Researcher: The target is a polyketide cyclase from Actinomycetota, possibly a single domain of it: MRFCVSRQVAASAEDVWDLLTDTAQWPAWGPSITGVEPAAARRLAPGSRGTVRTVLGVKLPYTVTVFKPGRFWAWSVAGVPATGHRVIPLGNGCRVTFTVPWWAPAYLPVCALALRRIERLAAR

The starting minibinder is: DEEYVVINVDNEDDDFLDRLLRLLASLESRSSDSKTKAILKVAAYFAVAVSNDDIDSFRDFLRYFFESNEDFDDDFRRFLIRFLAAA

Backbone model:
Amino acid sequence: MRFCVSRQVAASAEDVWDLLTDTAQWPAWGPSITGVEPAAARRLAPGSRGTVRTVLGVKLPYTVTVFKPGRFWAWSVAGVPATGHRVIPLGNGCRVTFTVPWWAPAYLPVCALALRRIERLAAR
Amino acid sequence: DEEYVVINVDNEDDDFLDRLLRLLASLESRSSDSKTKAILKVAAYFAVAVSNDDIDSFRDFLRYFFESNEDFDDDFRRFLIRFLAAA
């Protein structure tokens, strides 16, 4: 059993995908992220690595473990599977879904807020 | 073959945070594990702090929380760090 939070967004799947995969944008929509230092390019690709700074001031390594261009990516943080991020095009916008590991339902409020922020950012 | 529990937030309003906080409180009250209870309390406080755009309050809460609960070991601290990194 896994938990996920889903939101319909009045923006194109491509615009949302760009927000999700541009590491420079992560602090703007990720409530727990204050900084990101990608090891290579700022935009995600299969196997992308880097470091995130959390709201506690702790830097943690990340690795993108699943990457399906334009559709889905998931990552591992400090060696532990973390969230998945999915975008599905709709006729008038897209549906954005964040999935959390079964052992972390406590992330659901964070993910819900992240989706709200993504909607606001994509509306610009 | 995993089943997904999907929470749809398309029409969220002020009641959405209350519903999530009630879910976290329910999970906390049904847990017999002190580490799980602690994680759920931190998650609830984090959700409130983020809703109020007051991350400094959350940071101060965590400092107080760890100082008041010296019985928590390194495994709990590592788990909390993983909790905060997955956004």

Modeller: All structures here are predictions, and computation, not measurement, decides whether an edit strengthens, weakens or maintains binding.

Researcher: With the starting design as the baseline, what does E2D+E3K do near the binder's N-terminus?

Modeller: Predicted binding is essentially unchanged, so the baseline stays. Loop residue 2 gets a shorter acid and strand residue 3 reverses charge, but neither design docks convincingly enough to show contacts.

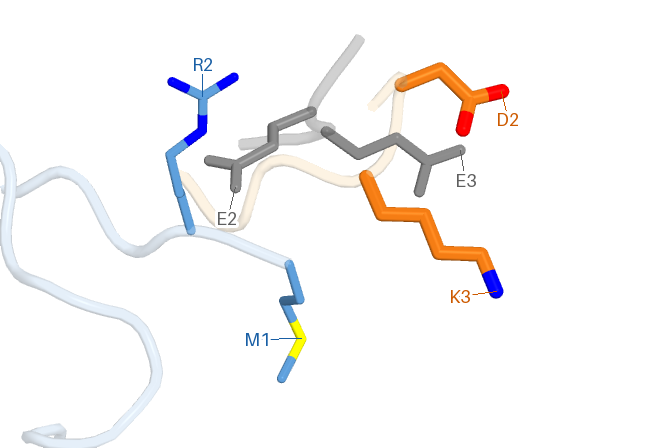
Binder edits E2D+E3K near target M1 and R2, with old side chains gray, new ones orange and target residues blue. In every panel, a dashed line is a polar contact in that particular model; the text goes by what most predictions agree on, which may be fewer bonds.

Researcher: What about Y4W+A86M, in the first strand and the C-terminal loop?

Modeller: Predicted affinity increases greatly, and this becomes the baseline. A well-defined complex now appears. Binder W4 lies against target R2, F3, C4 and T99. Binder M86 nestles among target A82, P101, W103 and Y107, while its backbone hydrogen-bonds to target W75 and T83. Larger hydrophobic side chains plausibly anchor both ends of the chain, though the credit can't be divided.

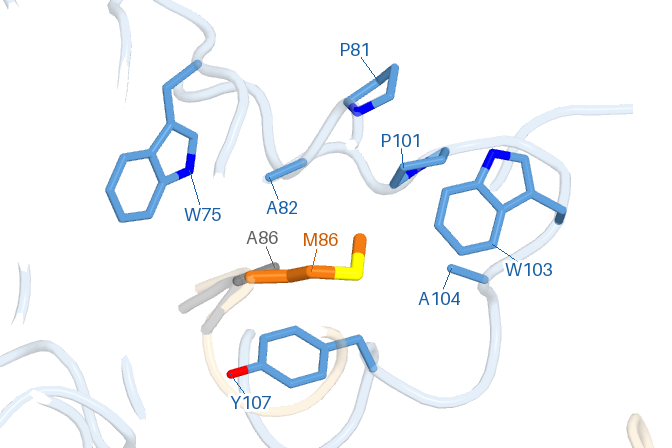
Binder edit A86M among target W75, A82, P101, W103 and Y107.

Researcher: And V5I+R82H, in the first strand and helix 4?

Modeller: Predicted binding is much weaker. Binder I5 keeps valine's packing against target M1 and F3 and its backbone pairing. Binder residue 82 moves from target L60 and A78 to V80 and W103. Elsewhere, the binder loses packing against target L113 and P105, suggesting a wider shift that could stem from either edit.

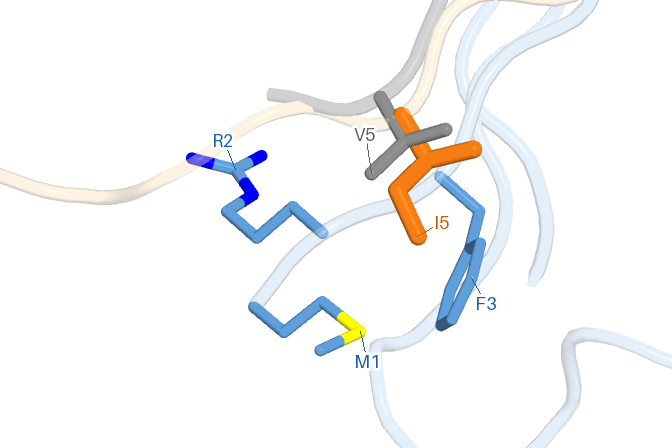
Binder edit V5I beside target M1, R2 and F3.

Researcher: How does I39Q+I55Q+F58M, in helices 2 and 3, compare?

Modeller: It is expected to be a far weaker binder, with no dependable docking. In the baseline, binder I55 and F58 cover target V55 and L56, while binder I39 grazes target A106. Polar glutamines and a flexible methionine may suit these nonpolar surfaces poorly.

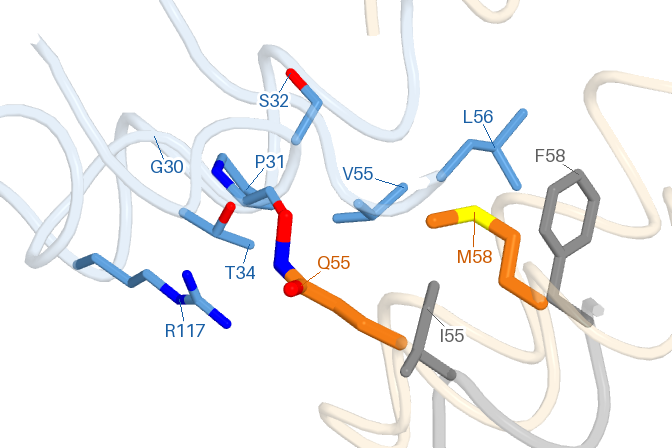
Binder edits I55Q+F58M near target V55 and L56.

Researcher: What happens with L17V+F58Y+A85V+A87L, spread from helix 1 to the C-terminus?

Modeller: Predicted affinity falls sharply, and the binder's placement becomes uncertain. Binder L17 just reached target P109, and F58 rested on target L56. Binder A85 lay close to target T54, L60 and W75, and A87 against target Y107. Branched replacements might crowd that end, but no edit is isolated.

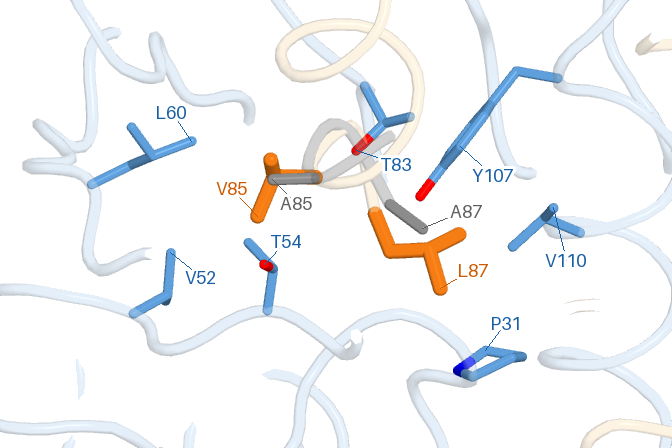
Binder edits A85V+A87L near target T54, L60, T83 and Y107.

Researcher: What does I81F do by itself, in helix 4?

Modeller: Predicted binding is much weaker, and no reliable complex forms. Binder I81 sat against target V58. Phenylalanine is also hydrophobic, so the likely problem is shape, with a rigid ring fitting poorly where isoleucine did.

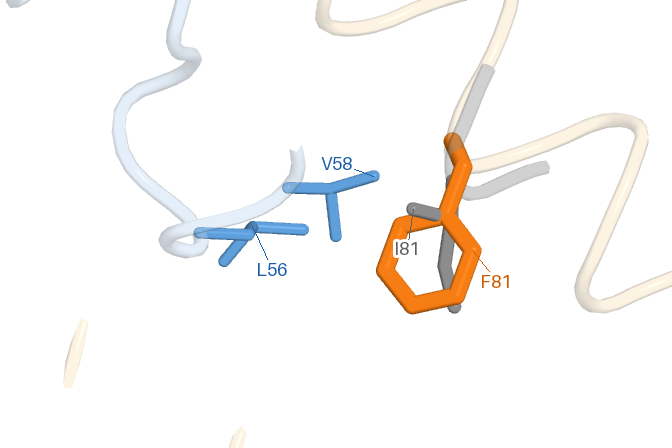
Binder edit I81F beside target L56 and V58.

Researcher: And W4F+V5I+M86V+A87I, at the two ends of the chain?

Modeller: Predicted affinity is far lower, with no clear docking. Binder W4, on the target's first strand, and M86, against target W103 and Y107, both shrink, while their neighbours grow. The apparent anchors may lose their fit, even though every replacement is hydrophobic.

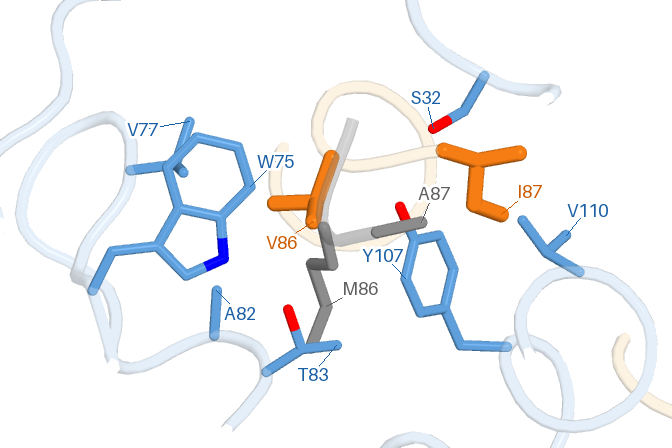
Binder edits M86V+A87I near target W75, A82, T83 and Y107.

Researcher: What about A87D, at the binder's last residue?

Modeller: Predicted binding is stronger, and the edit joins the baseline. Alanine contacted only target Y107. Aspartate also reaches target G30, S32 and I33, hydrogen-bonds to the S32 and Y107 side chains and the S32 backbone, and uses its own backbone to bond with target T83 and H85. The site offers hydrogen-bond donors, which probably explains why a short carboxylate suits it and may be why the leucine and isoleucine variants fared poorly.

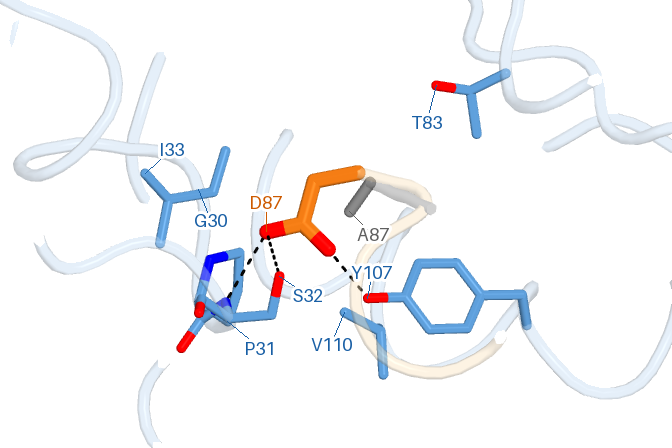
Binder edit A87D among target G30, S32, I33, T83 and Y107.

Researcher: How does L24V+A43G+F61W fare, across the first three helices?

Modeller: Predicted affinity increases, making it the new baseline. Binder V24 keeps leucine's contacts with target A106 and P109, G43 eases off target A106, and residue 61 has no consistent target contact either way. Binder L17 and L21 now settle against target P109, though binder E12 loses a salt bridge to target R7. Smaller side chains may let the helices sit closer, but that is an inference about the whole set.

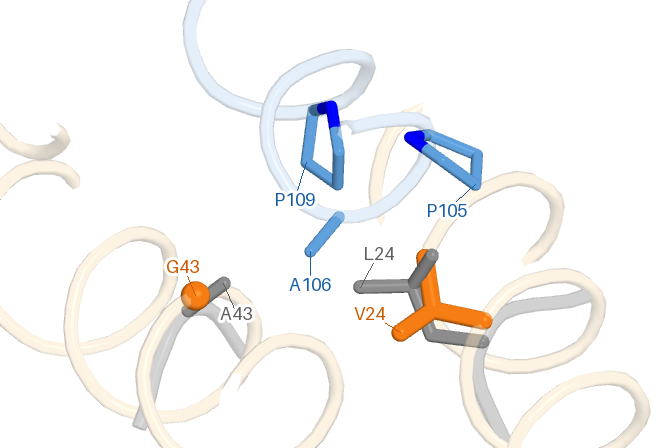
Binder edits L24V+A43G facing target P105, A106 and P109.

Researcher: What of N8F+L40K+R59P, in the first strand and helices 2 and 3?

Modeller: Predicted binding is far weaker, without a settled pose. Binder N8 hydrogen-bonded to target R95, L40 lay against target A106, and R59 bonded to the backbone of target V55. The replacements remove those bonding groups, put a charge on a nonpolar surface and place proline in a helix. Any of these could hurt.

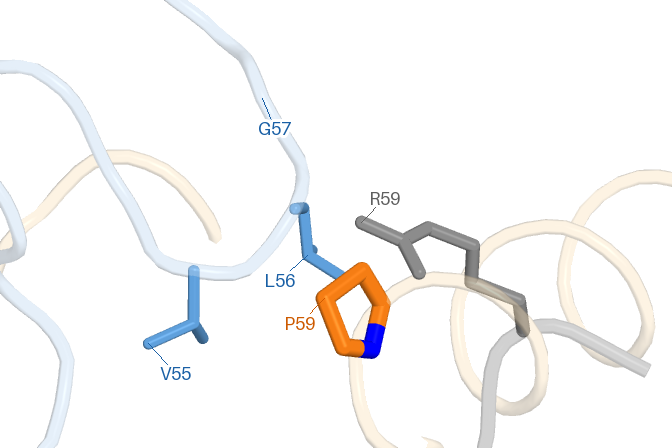
Binder edit R59P near target V55, L56 and G57, with the variant overlaid on the earlier design's pose.

Researcher: And D1S, at the tip of the N-terminal loop?

Modeller: Predicted affinity holds about level, and the baseline is kept. Neither side chain contacts the target consistently, so the charge seems unimportant here.

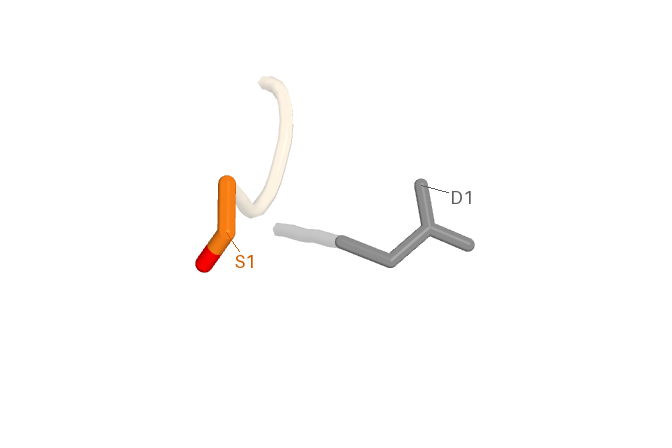
Binder edit D1S, with no target residue near enough to draw.

Researcher: What does L17A+L27G+F58M do in helices 1 and 3?

Modeller: It is expected to be a much weaker binder, and its docking is unresolved. Binder L17, L27 and F58 covered target P109, P105 and L56, respectively. Trimming them probably sacrifices hydrophobic packing, and glycine may also loosen helix 1.

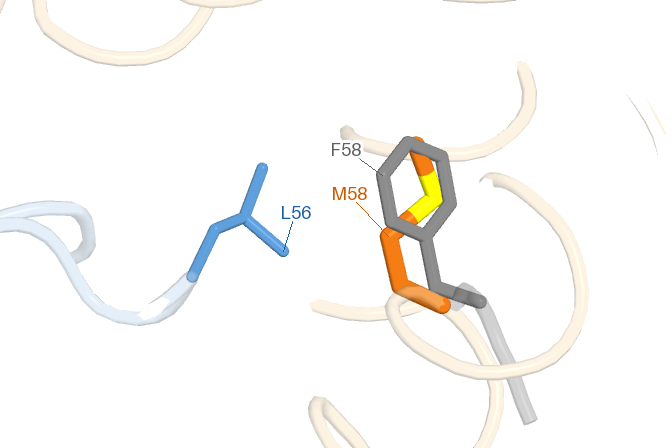
Binder edit F58M beside target L56.

Researcher: How about V9S+L27K+A44F, in the loop after the first strand and in helices 1 and 2?

Modeller: Predicted affinity decreases steeply. Binder S9 trades valine's packing on target R7 for extra hydrogen bonds to target S6 and R7. Binder K27 still reaches target P105 and adds F3, while F44, like alanine, only skims target A106. Binder F16 and L23 lose target contacts. The new hydrogen bonds apparently don't make up for the lost packing.

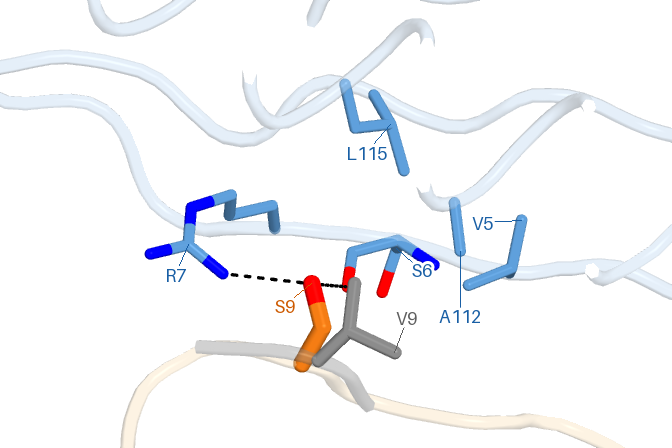
Binder edit V9S near target V5, S6, R7 and A112.

Researcher: And V9L+I39F+F58Y, in that loop and helices 2 and 3?

Modeller: Predicted binding is much weaker. Binder L9 reaches target A112 but gives up a backbone hydrogen bond to target R7. Binder F39 stays at the margin of target W103 and A106, and Y58 remains on target L56. Binder N8 loses its bond to target R95, and binder F83 leaves target W103. These modest shifts don't clearly explain so large a drop.

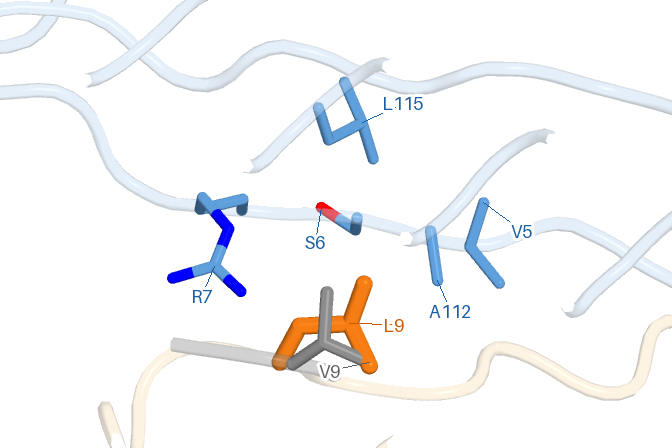
Binder edit V9L near target S6, R7, A112 and L115.

Researcher: What happens with E2S+I55Q+F58M, in the N-terminal loop and helix 3?

Modeller: Predicted affinity is far lower. Binder S2 loses glutamate's salt bridge to target R2. Binder Q55 still touches target V55, but M58 no longer holds target L56. Every variant replacing F58 has fared badly, which hints that phenylalanine suits this spot, although other edits always came along.

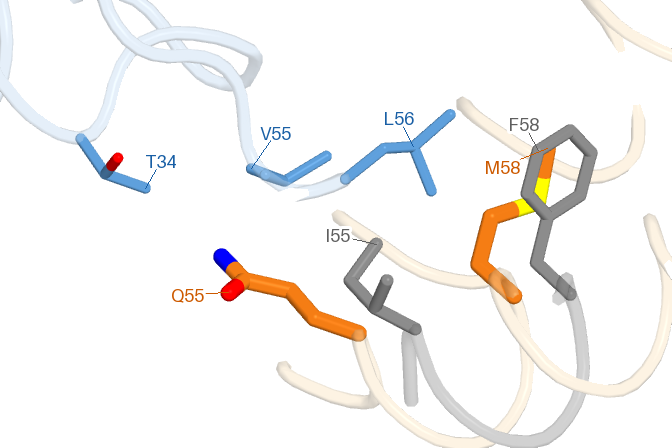
Binder edits I55Q+F58M near target T34, V55 and L56.

Researcher: What about E3I+A44P+L84M+M86A, spanning the first strand, helix 2 and the C-terminal end?

Modeller: Predicted binding weakens greatly, leaving no trustworthy pose. Binder E3 and L84 bonded to the target through their backbones, which new side chains could in principle preserve. Likelier causes are proline disrupting helix 2 and alanine vacating the space binder M86 filled among target A82, P101, W103 and Y107.

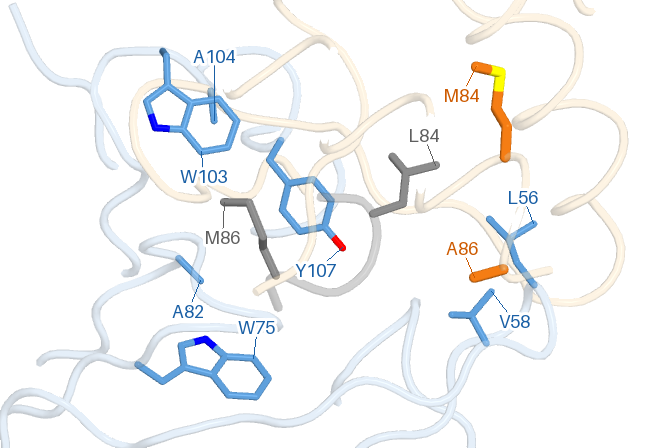
Binder edits L84M+M86A near target L56, W75, W103 and Y107, with the variant overlaid on the earlier design's pose.

Researcher: How does E2D+D10S+F16D compare, in the early loops and helix 1?

Modeller: Predicted affinity is about the same, so the baseline stands. Binder D2 and S10 lose salt bridges to target R2 and R95, and D16 gives up phenylalanine's packing on target A112, L113 and R116. Binder D14 gains a salt bridge to target R116, and helix 4 picks up target V58 and V80. Those gains may compensate, or the lost contacts may matter little.

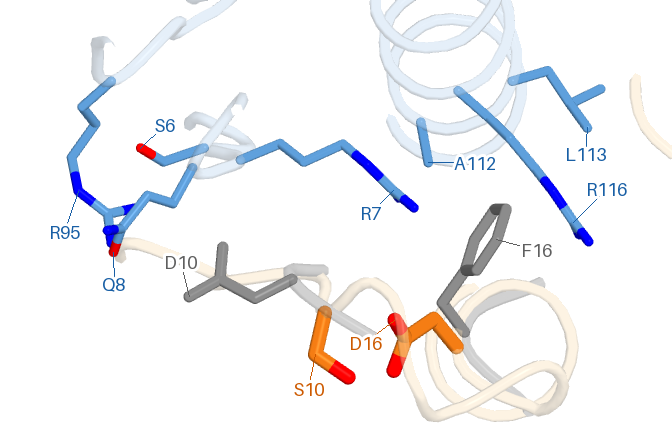
Binder edits D10S+F16D near target R7, R95, L113 and R116.

Researcher: And V9E+L23E+I81E+M86Q, touching two loops and helices 1 and 4?

Modeller: This is expected to be a far weaker binder, with no credible docking. Binder V9 rested on target R7, L23 on target F3, I81 near target L56 and V58, and M86 against target W103 and Y107. Charged or polar groups are costly to bury against mostly nonpolar partners, which is a likely explanation.

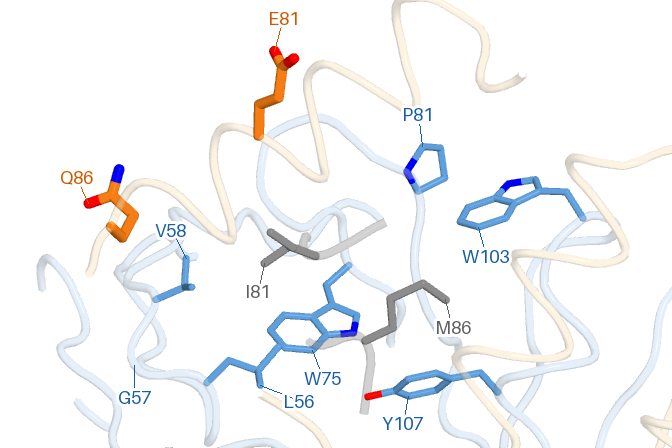
Binder edits I81E+M86Q near target L56, V58, W103 and Y107, with the variant overlaid on the earlier design's pose.

Researcher: What does D1S+I7F+S51H+R82K do, at the N-terminus, in the first strand and in helices 2 and 4?

Modeller: Predicted binding is stronger, and the variant becomes the baseline. Binder F7 keeps its backbone pairing with target C4 and S6 and adds packing against target V5 and L108. Binder H51 rests on target L113, which serine only brushed, and K82 keeps target A78 while exchanging L60 for V80. D1S alone was neutral, so the added packing probably matters more, though the other edits can't be separated.

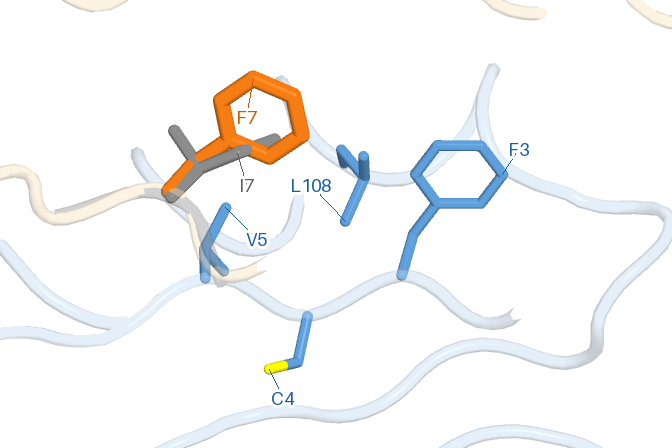
Binder edit I7F beside target F3, C4, V5 and L108.

Researcher: Which design comes out best overall?

Modeller: That last variant, whose predicted binding is far stronger than the starting design's and whose modelled interface is well defined. It carries D1S+Y4W+I7F+L24V+A43G+S51H+F61W+R82K+A86M+A87D.

Its sequence is: SEEWVVFNVDNEDDDFLDRLLRLVASLESRSSDSKTKAILKVGAYFAVAVHNDDIDSFRDWLRYFFESNEDFDDDFRRFLIKFLAMD

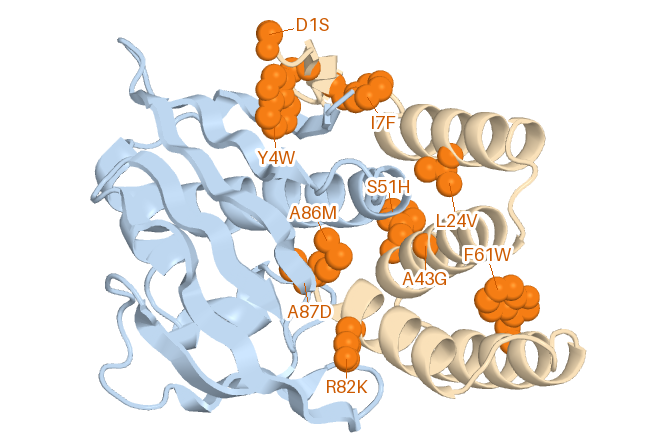
The whole final complex, with the target pale blue, the binder pale orange and side chains that differ from the start as orange spheres.

Researcher: So what does this target want from a binder?

Modeller: The predictions favor a binder strand paired with the backbone of target residues 2 to 6, with aromatic side chains at binder 4 and 7 and valine kept at 5 and 9. At the other end, they favor methionine at binder 86, against target W103 and Y107, and aspartate at 87, bonding to target S32 and Y107. That aspartate is the only gain traced to a single edit.

In between, they favor aliphatic residues at binder 17, 20, 21, 24, 27 and 40 over target P105, A106 and P109, with a small residue at 43 and histidine at 51 against target L113. Binder I55, F58 and I81 cover target V55, L56 and V58. Binder positions 1, 2, 10 and 16 look more forgiving.

The predictions argue against phenylalanine at binder 81. On the less certain evidence of combined edits, they also disfavor shrinking M86, replacing F58, bulky hydrophobic residues at 87, prolines in the helices, and polar or charged groups in the hydrophobic core of the interface.